Designing a nanobody against BrxF

A glutamate sits on a helix among methionine, leucine and alanine side chains, a charge in an otherwise greasy patch. It marks the binding site on the target, the BREX-3 system P-loop-containing protein BrxF from Bacillota. All structures and outcomes here are computed, not measured.

Target sequence: MGTVIKRRDFTAVVRQARQGVFVLAQKLTVPIDAPAVNVGMLLGEAALTAKSRNAPIDIAHTLDTILGQESHDIILENTDILFSPEYGLDVIKMLLQIGRNQRFYLMWPGEITGDKLTYSEPDRFDYKEYNIKDYVDTYVVLR

Starting nanobody: QVQLVESGGGLVQPGRSLRLSCAASGYTGRIPYAAWYRQAPGKQRELVASIFDDGSAYYADSVKGRFTISRDNGKNTVYLQMNSLKPEDTAVYYCNVNGLSYWGQGTQVTVSS

The two are predicted to dock like this:
């Protein structure tokens, strides 16, 4: 089951987690020495490449290929593209499947309310809700 | 930790060629994705070309047919062959690998009109 943790407990929890998705509010600073990947930039470029060859982009495969070459700890920034309705992704599930032995620090582009994560607004076509308790190895980091 | 070092820039006359190189030193993994960007004074950084490890490549319309991105899988090195250079190609050129959120110093390309 996913867990809500306080910022002050972050380092202790990370030390014990072999893999995980750590969901961070955009302004929350935590002590991570890890490379950051600009997901929006990377996937935008991948989409252009796929379009130039008349092929659909495969988001999960592209990220699996790229992130699997990176360090054990990876910061994911600019992640809005992952929530586009056209891809139909369960973003947290996908990241857990890709990062079987990695820790991803996901900069959340929406709102965090306890153990609930939201993207966009309820009356918009791209609105999404996630309950972190539906996922293993998932941590929401609050102040 | 990873250091991106661009080289091969210079001052050339229109119609000439340059070959840019990007070395990703300190990087021990594979580079399945690489790209070249450029930034002219007062302009935003723009994507010039990109390549995946399966050989799939993208080129901006302004350089298509003149520029070729390539890579040496054995050396973690990415290249940009720039032919038929024009004054509007004048910029600082930067490489990017694997979508990392950091950049090297770049290499200056100046095409005198």

Numbering runs sequentially along each chain, not by an antibody scheme. That glutamate, target E45, initially hydrogen-bonds to binder Y33 and Y37. The binder's CDR1 and CDR2 loops lie mainly against helices, while CDR3 pairs with a target strand. Each candidate mutates the template, meaning the best binder design so far.

1. Binder S50, in CDR2, hydrogen-bonds to target T49. Does S50V damage the predicted interface? Result: Yes, binding is predicted to suffer, and the template stays. No reliable pose emerges. Valine lacks the hydroxyl for that bond, which may matter in this starting context.

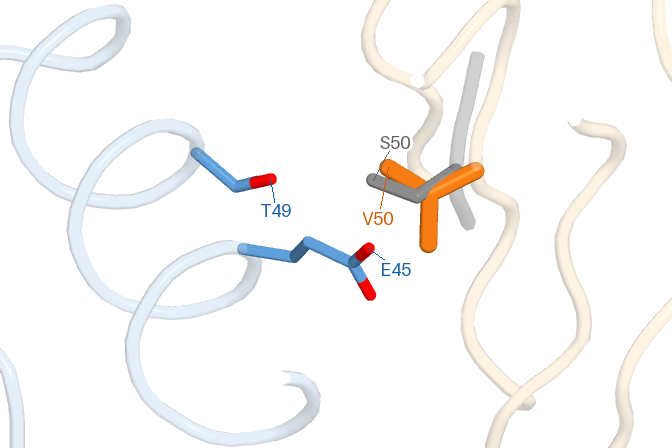
S50V beside target E45 and T49, with the old side chain gray, the new one orange and target residues blue. In every panel, a dashed line is a polar contact in that particular model; the text goes by what most predictions agree on, which may be fewer bonds.

2. Binder R30 rests on target Q69 and binder S56 on target R53, while binder N96 grazes target M41. Would one expect R30K+S56T+N96S to bind less well than the template? Result: Yes, much weaker binding is expected. The candidate cannot be placed with confidence, and the loss cannot be assigned to any one of these conservative mutations.

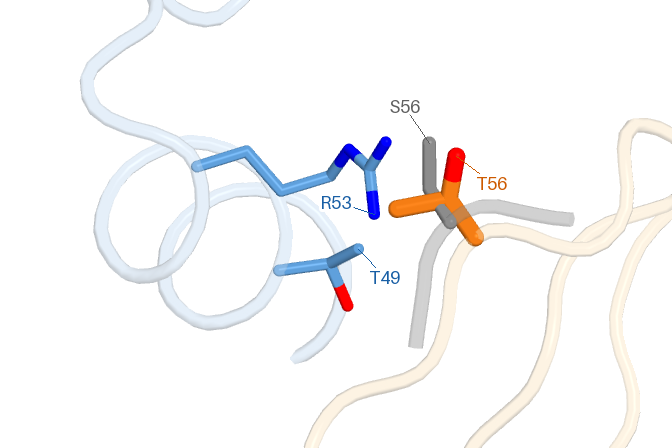
S56T, laid onto the template's pose, near target T49 and R53.

3. Binder Y58 lies against target L48 and T49, and binder N96 brushes target M41. Is Y58F+N96H predicted to bind more tightly or more loosely than the template? Result: More loosely, by prediction. With no dependable pose, the missing hydroxyl and the bulkier histidine both remain possible causes.

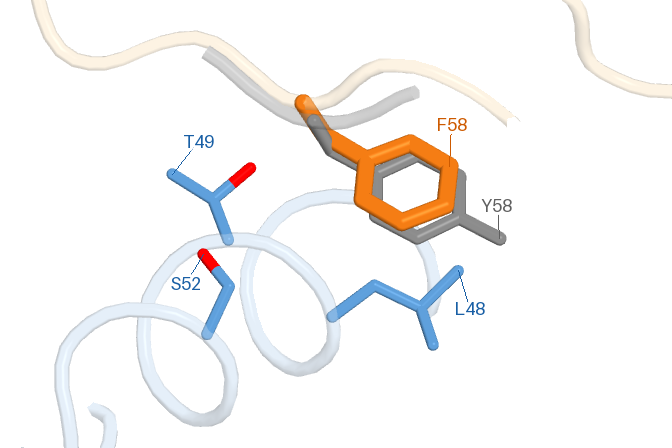
Y58F beside target L48, T49 and S52.

4. Binder S56 leans on target R53. Binder S101 pairs backbones with target A36 and also hydrogen-bonds to target E77 and the backbone of N38. Is S56Q+S101L a weaker or stronger predicted partner? Result: Far weaker, the prediction suggests. Its placement is uncertain. Leucine cannot supply serine's side-chain hydrogen bonds, a plausible cost, although S56Q may contribute.

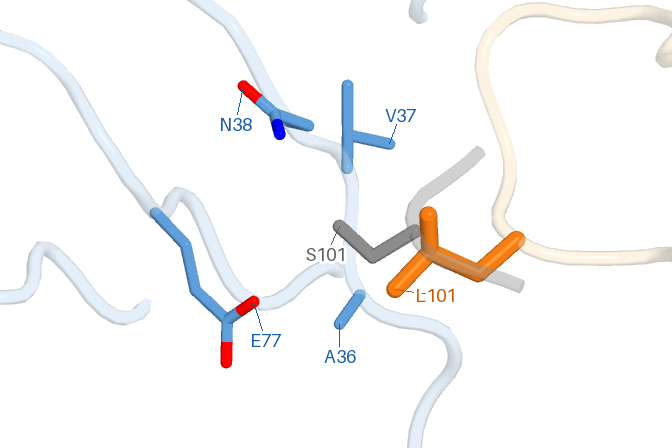
S101L beside target A36, V37, N38 and E77.

5. The backbone of binder A57 hydrogen-bonds to target S52, and binder N96 just reaches target M41. Any predicted binding benefit from A57K+N96D? Result: None; the pair is a large computed liability. No clear pose is found. A new carboxylate beside methionine could be unfavorable, but its effect cannot be separated from the lysine's.

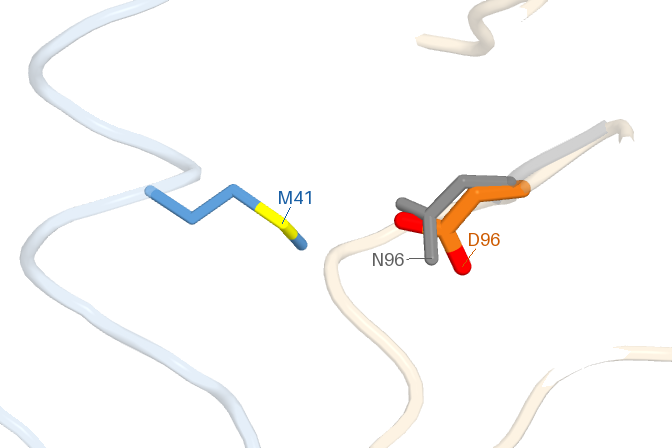
N96D, laid onto the template's pose, near target M41.

6. Binder G29, in CDR1, makes only glancing contact with target Q69. Does G29R damage the predicted interface? Result: No, predicted binding benefits greatly, and this candidate becomes the template. The arginine lies against target E70. Its length and positive charge probably suit this acidic loop residue, to which glycine offers no side chain.

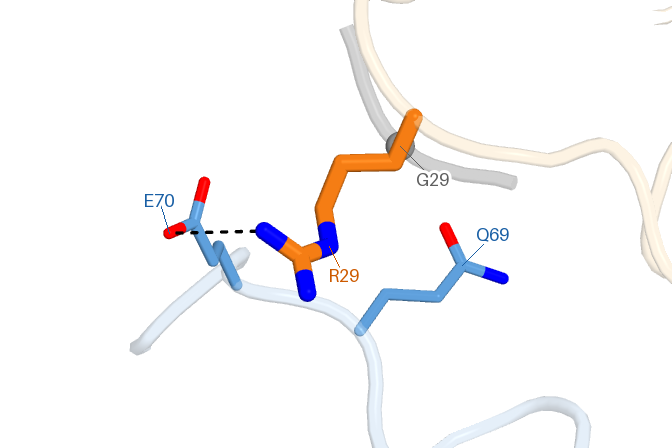
G29R beside target Q69 and E70.

7. In this template, binder S50 only skims target T49, and binder A57 skims target T49 and S52. Would one expect S50V+A57T to bind less well? Result: No, comparable binding is expected, and the template is unchanged. The valine meets target E45, while the threonine keeps alanine's faint contacts. Serine may be easier to replace now that it has no hydrogen bond to the target to lose.

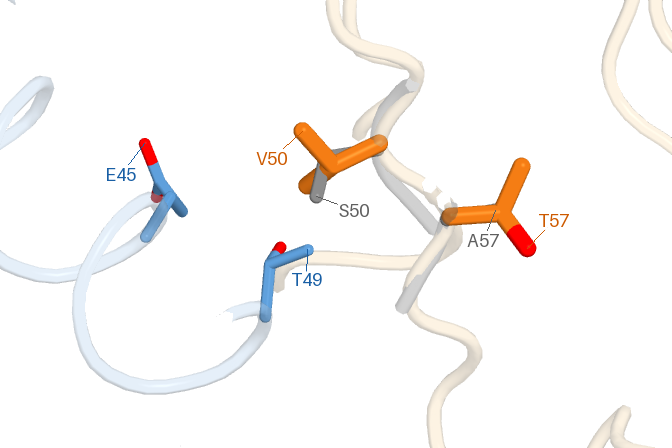
S50V+A57T near target E45 and T49.

8. Binder N98, in CDR3, sits against target I66. Is N98E predicted to bind more tightly or more loosely than the template? Result: Much more loosely, as computed. There is no trustworthy pose to inspect. A negative charge may be unwelcome beside isoleucine, on a face already carrying target E45 and E70.

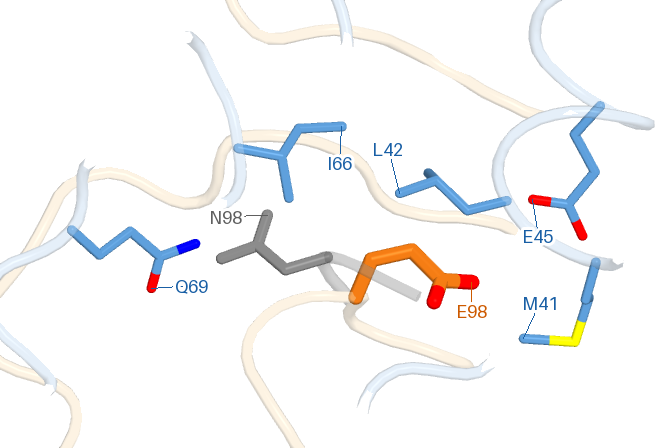
N98E, laid onto the template's pose, among target M41, L42, E45, I66 and Q69.

9. Binder S56 now hydrogen-bonds to target R53, and binder S101 bonds to target A36, N38 and E77. Is S56F+S101N a weaker or stronger predicted partner? Result: Far weaker in the model. The phenylalanine contacts target T49 and R53 without a hydrogen bond. The asparagine keeps the bonds to A36 and E77 but loses the one to N38. Either lost bond, or the added bulk, could be responsible.

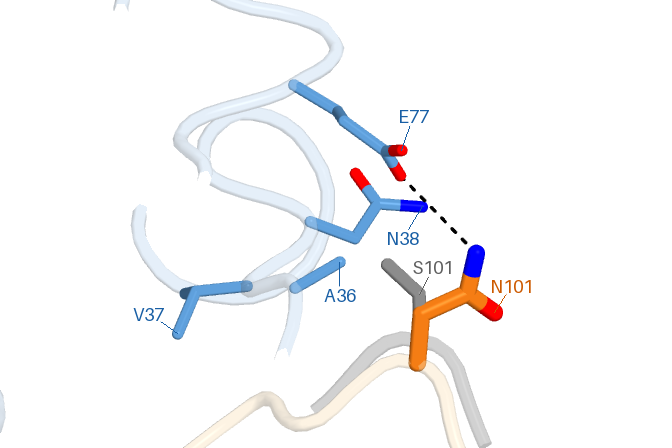
S101N beside target A36, V37, N38 and E77.

10. Binder Y33 contacts target L42, E45 and I66, hydrogen-bonding to the glutamate, and binder G99 pairs backbones with target N38. Any predicted benefit from Y33W+G99A? Result: None; predicted binding falls sharply. The complex cannot be modelled confidently. Both mutations enlarge interface residues, so crowding at either is conceivable.

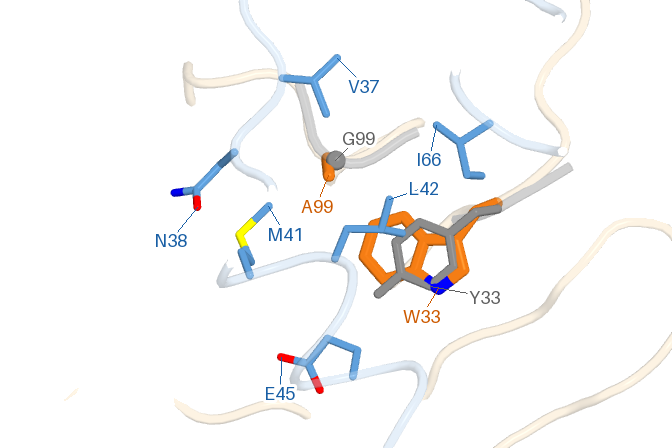
Y33W+G99A among target N38, M41, L42, E45 and I66.

11. Binder R29 lies against target E70, binder A57 grazes target T49 and S52, and binder G99 bonds to the backbone of target N38. Does R29S+A57I+G99N damage the predicted interface? Result: Yes, binding is predicted to suffer badly. No convincing pose remains. Removing the helpful arginine probably contributes, though the other two mutations may also hurt.

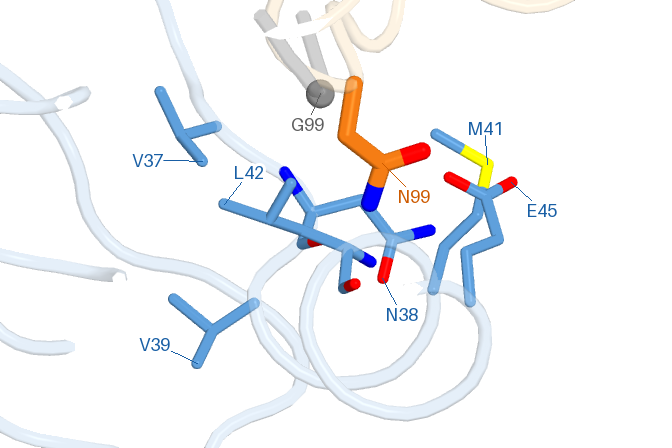
G99N, laid onto the template's pose, near target V37, N38, M41 and L42.

12. Binder P32 rests on target T65 and I66, binder S50 brushes target T49, and binder F52 covers target A46, T49 and T62. Would one expect P32A+S50V+F52L to bind less well than the template? Result: No, better binding is expected, and all three mutations are carried forward. The alanine makes only light contact, the valine meets target E45, and the leucine retains T49. Binder Y33 trades its hydrogen bond with target E45 for one with T62, and the backbone of binder R30 gains a bond to target Q69. Smaller side chains at 32 and 52 may let the loops settle differently, but no single mutation can take the credit.

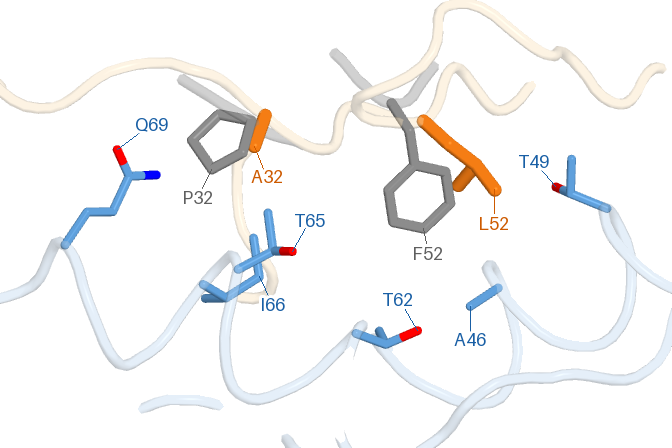
F52L and P32A near target A46, T49, T62, T65, I66 and Q69.

13. Binder Y33 now contacts target L42, T62, T65 and I66, hydrogen-bonding to T62, while binder A57 still skims target T49 and S52. Is Y33F+A57T predicted to bind more tightly or more loosely? Result: More tightly, by prediction, making this the new template. The phenylalanine nestles among target L42, A46, T62 and I66, and the threonine's contacts stay faint. This largely nonpolar patch may prefer a ring without a hydroxyl, although Y33F is not tested alone.

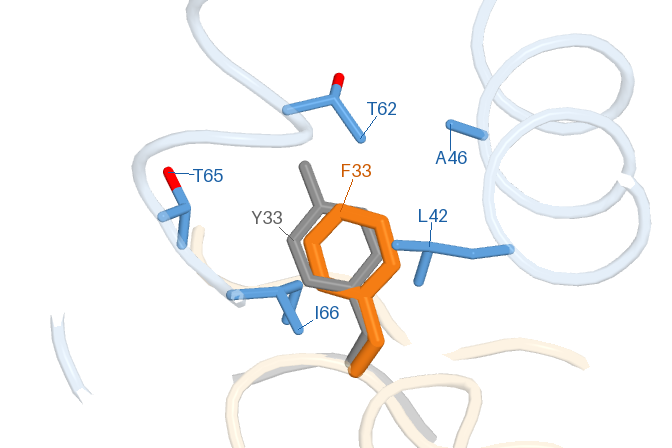
Y33F among target L42, A46, T62, T65 and I66.

14. Binder G99 holds target N38 through a backbone hydrogen bond. Is G99Y a weaker or stronger predicted partner? Result: Much weaker, as modelled. The tyrosine keeps that bond, contacts target M41, L42, E45 and I66, and hydrogen-bonds to E45. These gains do not explain the outcome. Binder F33 loses contact with target L42, binder L52 with target A46, and binder D53 with target T65, so the ring may wedge other parts of the interface out of place.

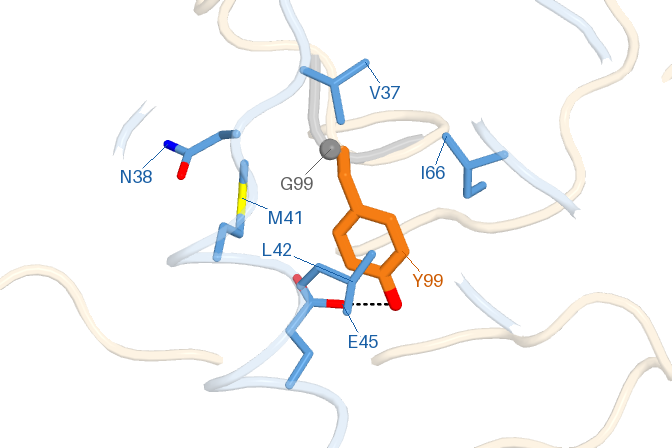
G99Y among target N38, M41, L42, E45 and I66.

15. Binder V50 rests against target E45. Any predicted benefit from V50I? Result: No benefit and no harm are predicted, so valine stays. Isoleucine additionally reaches target L48 and T49. Meanwhile, binder T28 gains a hydrogen bond to target E70, binder Y27 loses one, and binder R29 lets go of target Q69 and E70. The gains and losses may cancel.

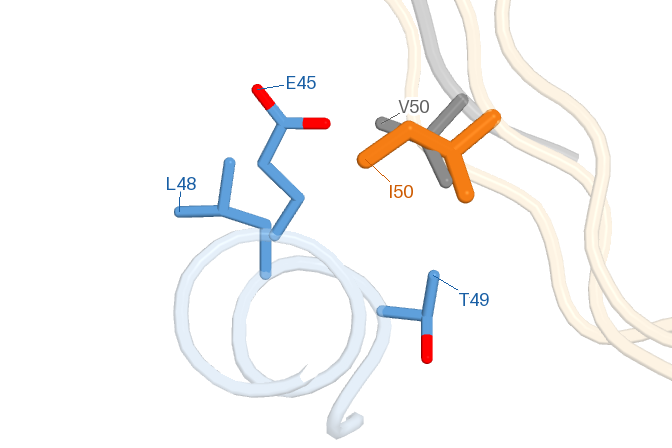
V50I beside target E45, L48 and T49.

16. Binder L52 contacts target A46 and T49, and binder Y102 leans on target P35. Does L52V+Y102L damage the predicted interface? Result: No, binding is predicted to benefit, and both mutations are kept. The valine retains only T49, and the leucine has no lasting contact with the target. The contacts alone do not account for this improvement.

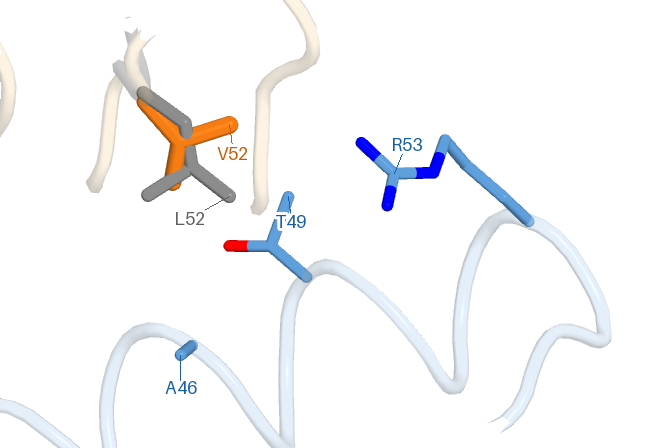
L52V near target A46, T49 and R53.

The best design overall is candidate 16, which carries G29R+P32A+Y33F+S50V+F52V+A57T+Y102L relative to the start. Its interface is modelled with confidence, and it is predicted to bind far better than the starting nanobody.

Final nanobody: QVQLVESGGGLVQPGRSLRLSCAASGYTRRIAFAAWYRQAPGKQRELVAVIVDDGSTYYADSVKGRFTISRDNGKNTVYLQMNSLKPEDTAVYYCNVNGLSLWGQGTQVTVSS

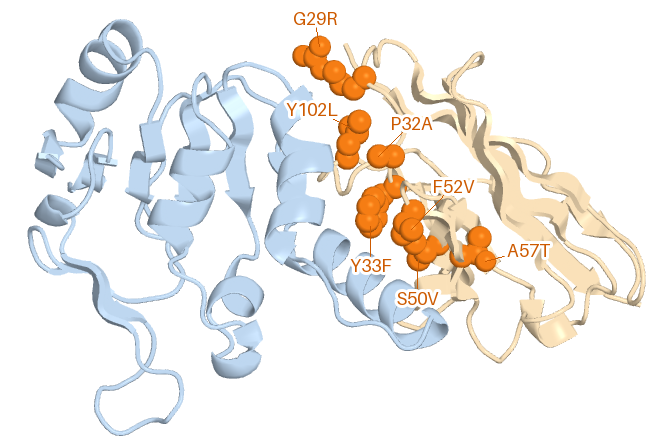
The final complex, with the target pale blue, the binder pale orange and side chains that differ from the start as orange spheres.

Against this target, the predictions favor a long, positive side chain at binder position 29. Arginine there is the only gain traced to a single mutation, and in the final model it forms a salt bridge with target E70, which also hydrogen-bonds to binder Y27. On the helices, they favor phenylalanine at 33 against target L42, A46, T62 and I66, with compact nonpolar residues at 32, 50 and 52. These preferences come from combined mutations, and the effect of valine at 50 depends on context.

Along the target strand, the favored designs keep binder G99 and S101, whose backbones pair with target N38 and A36, with the serine also bonding to target E77. They retain a small hydroxyl side chain at binder 56 for target R53, binder Y37 bonded to target E45, and binder Y58 against target L48 and T49. The predictions argue against a negative charge at 98 and bulk at 99 and, less directly, against enlarging the serines at 56 and 101. Extra contacts alone do not earn a better prediction.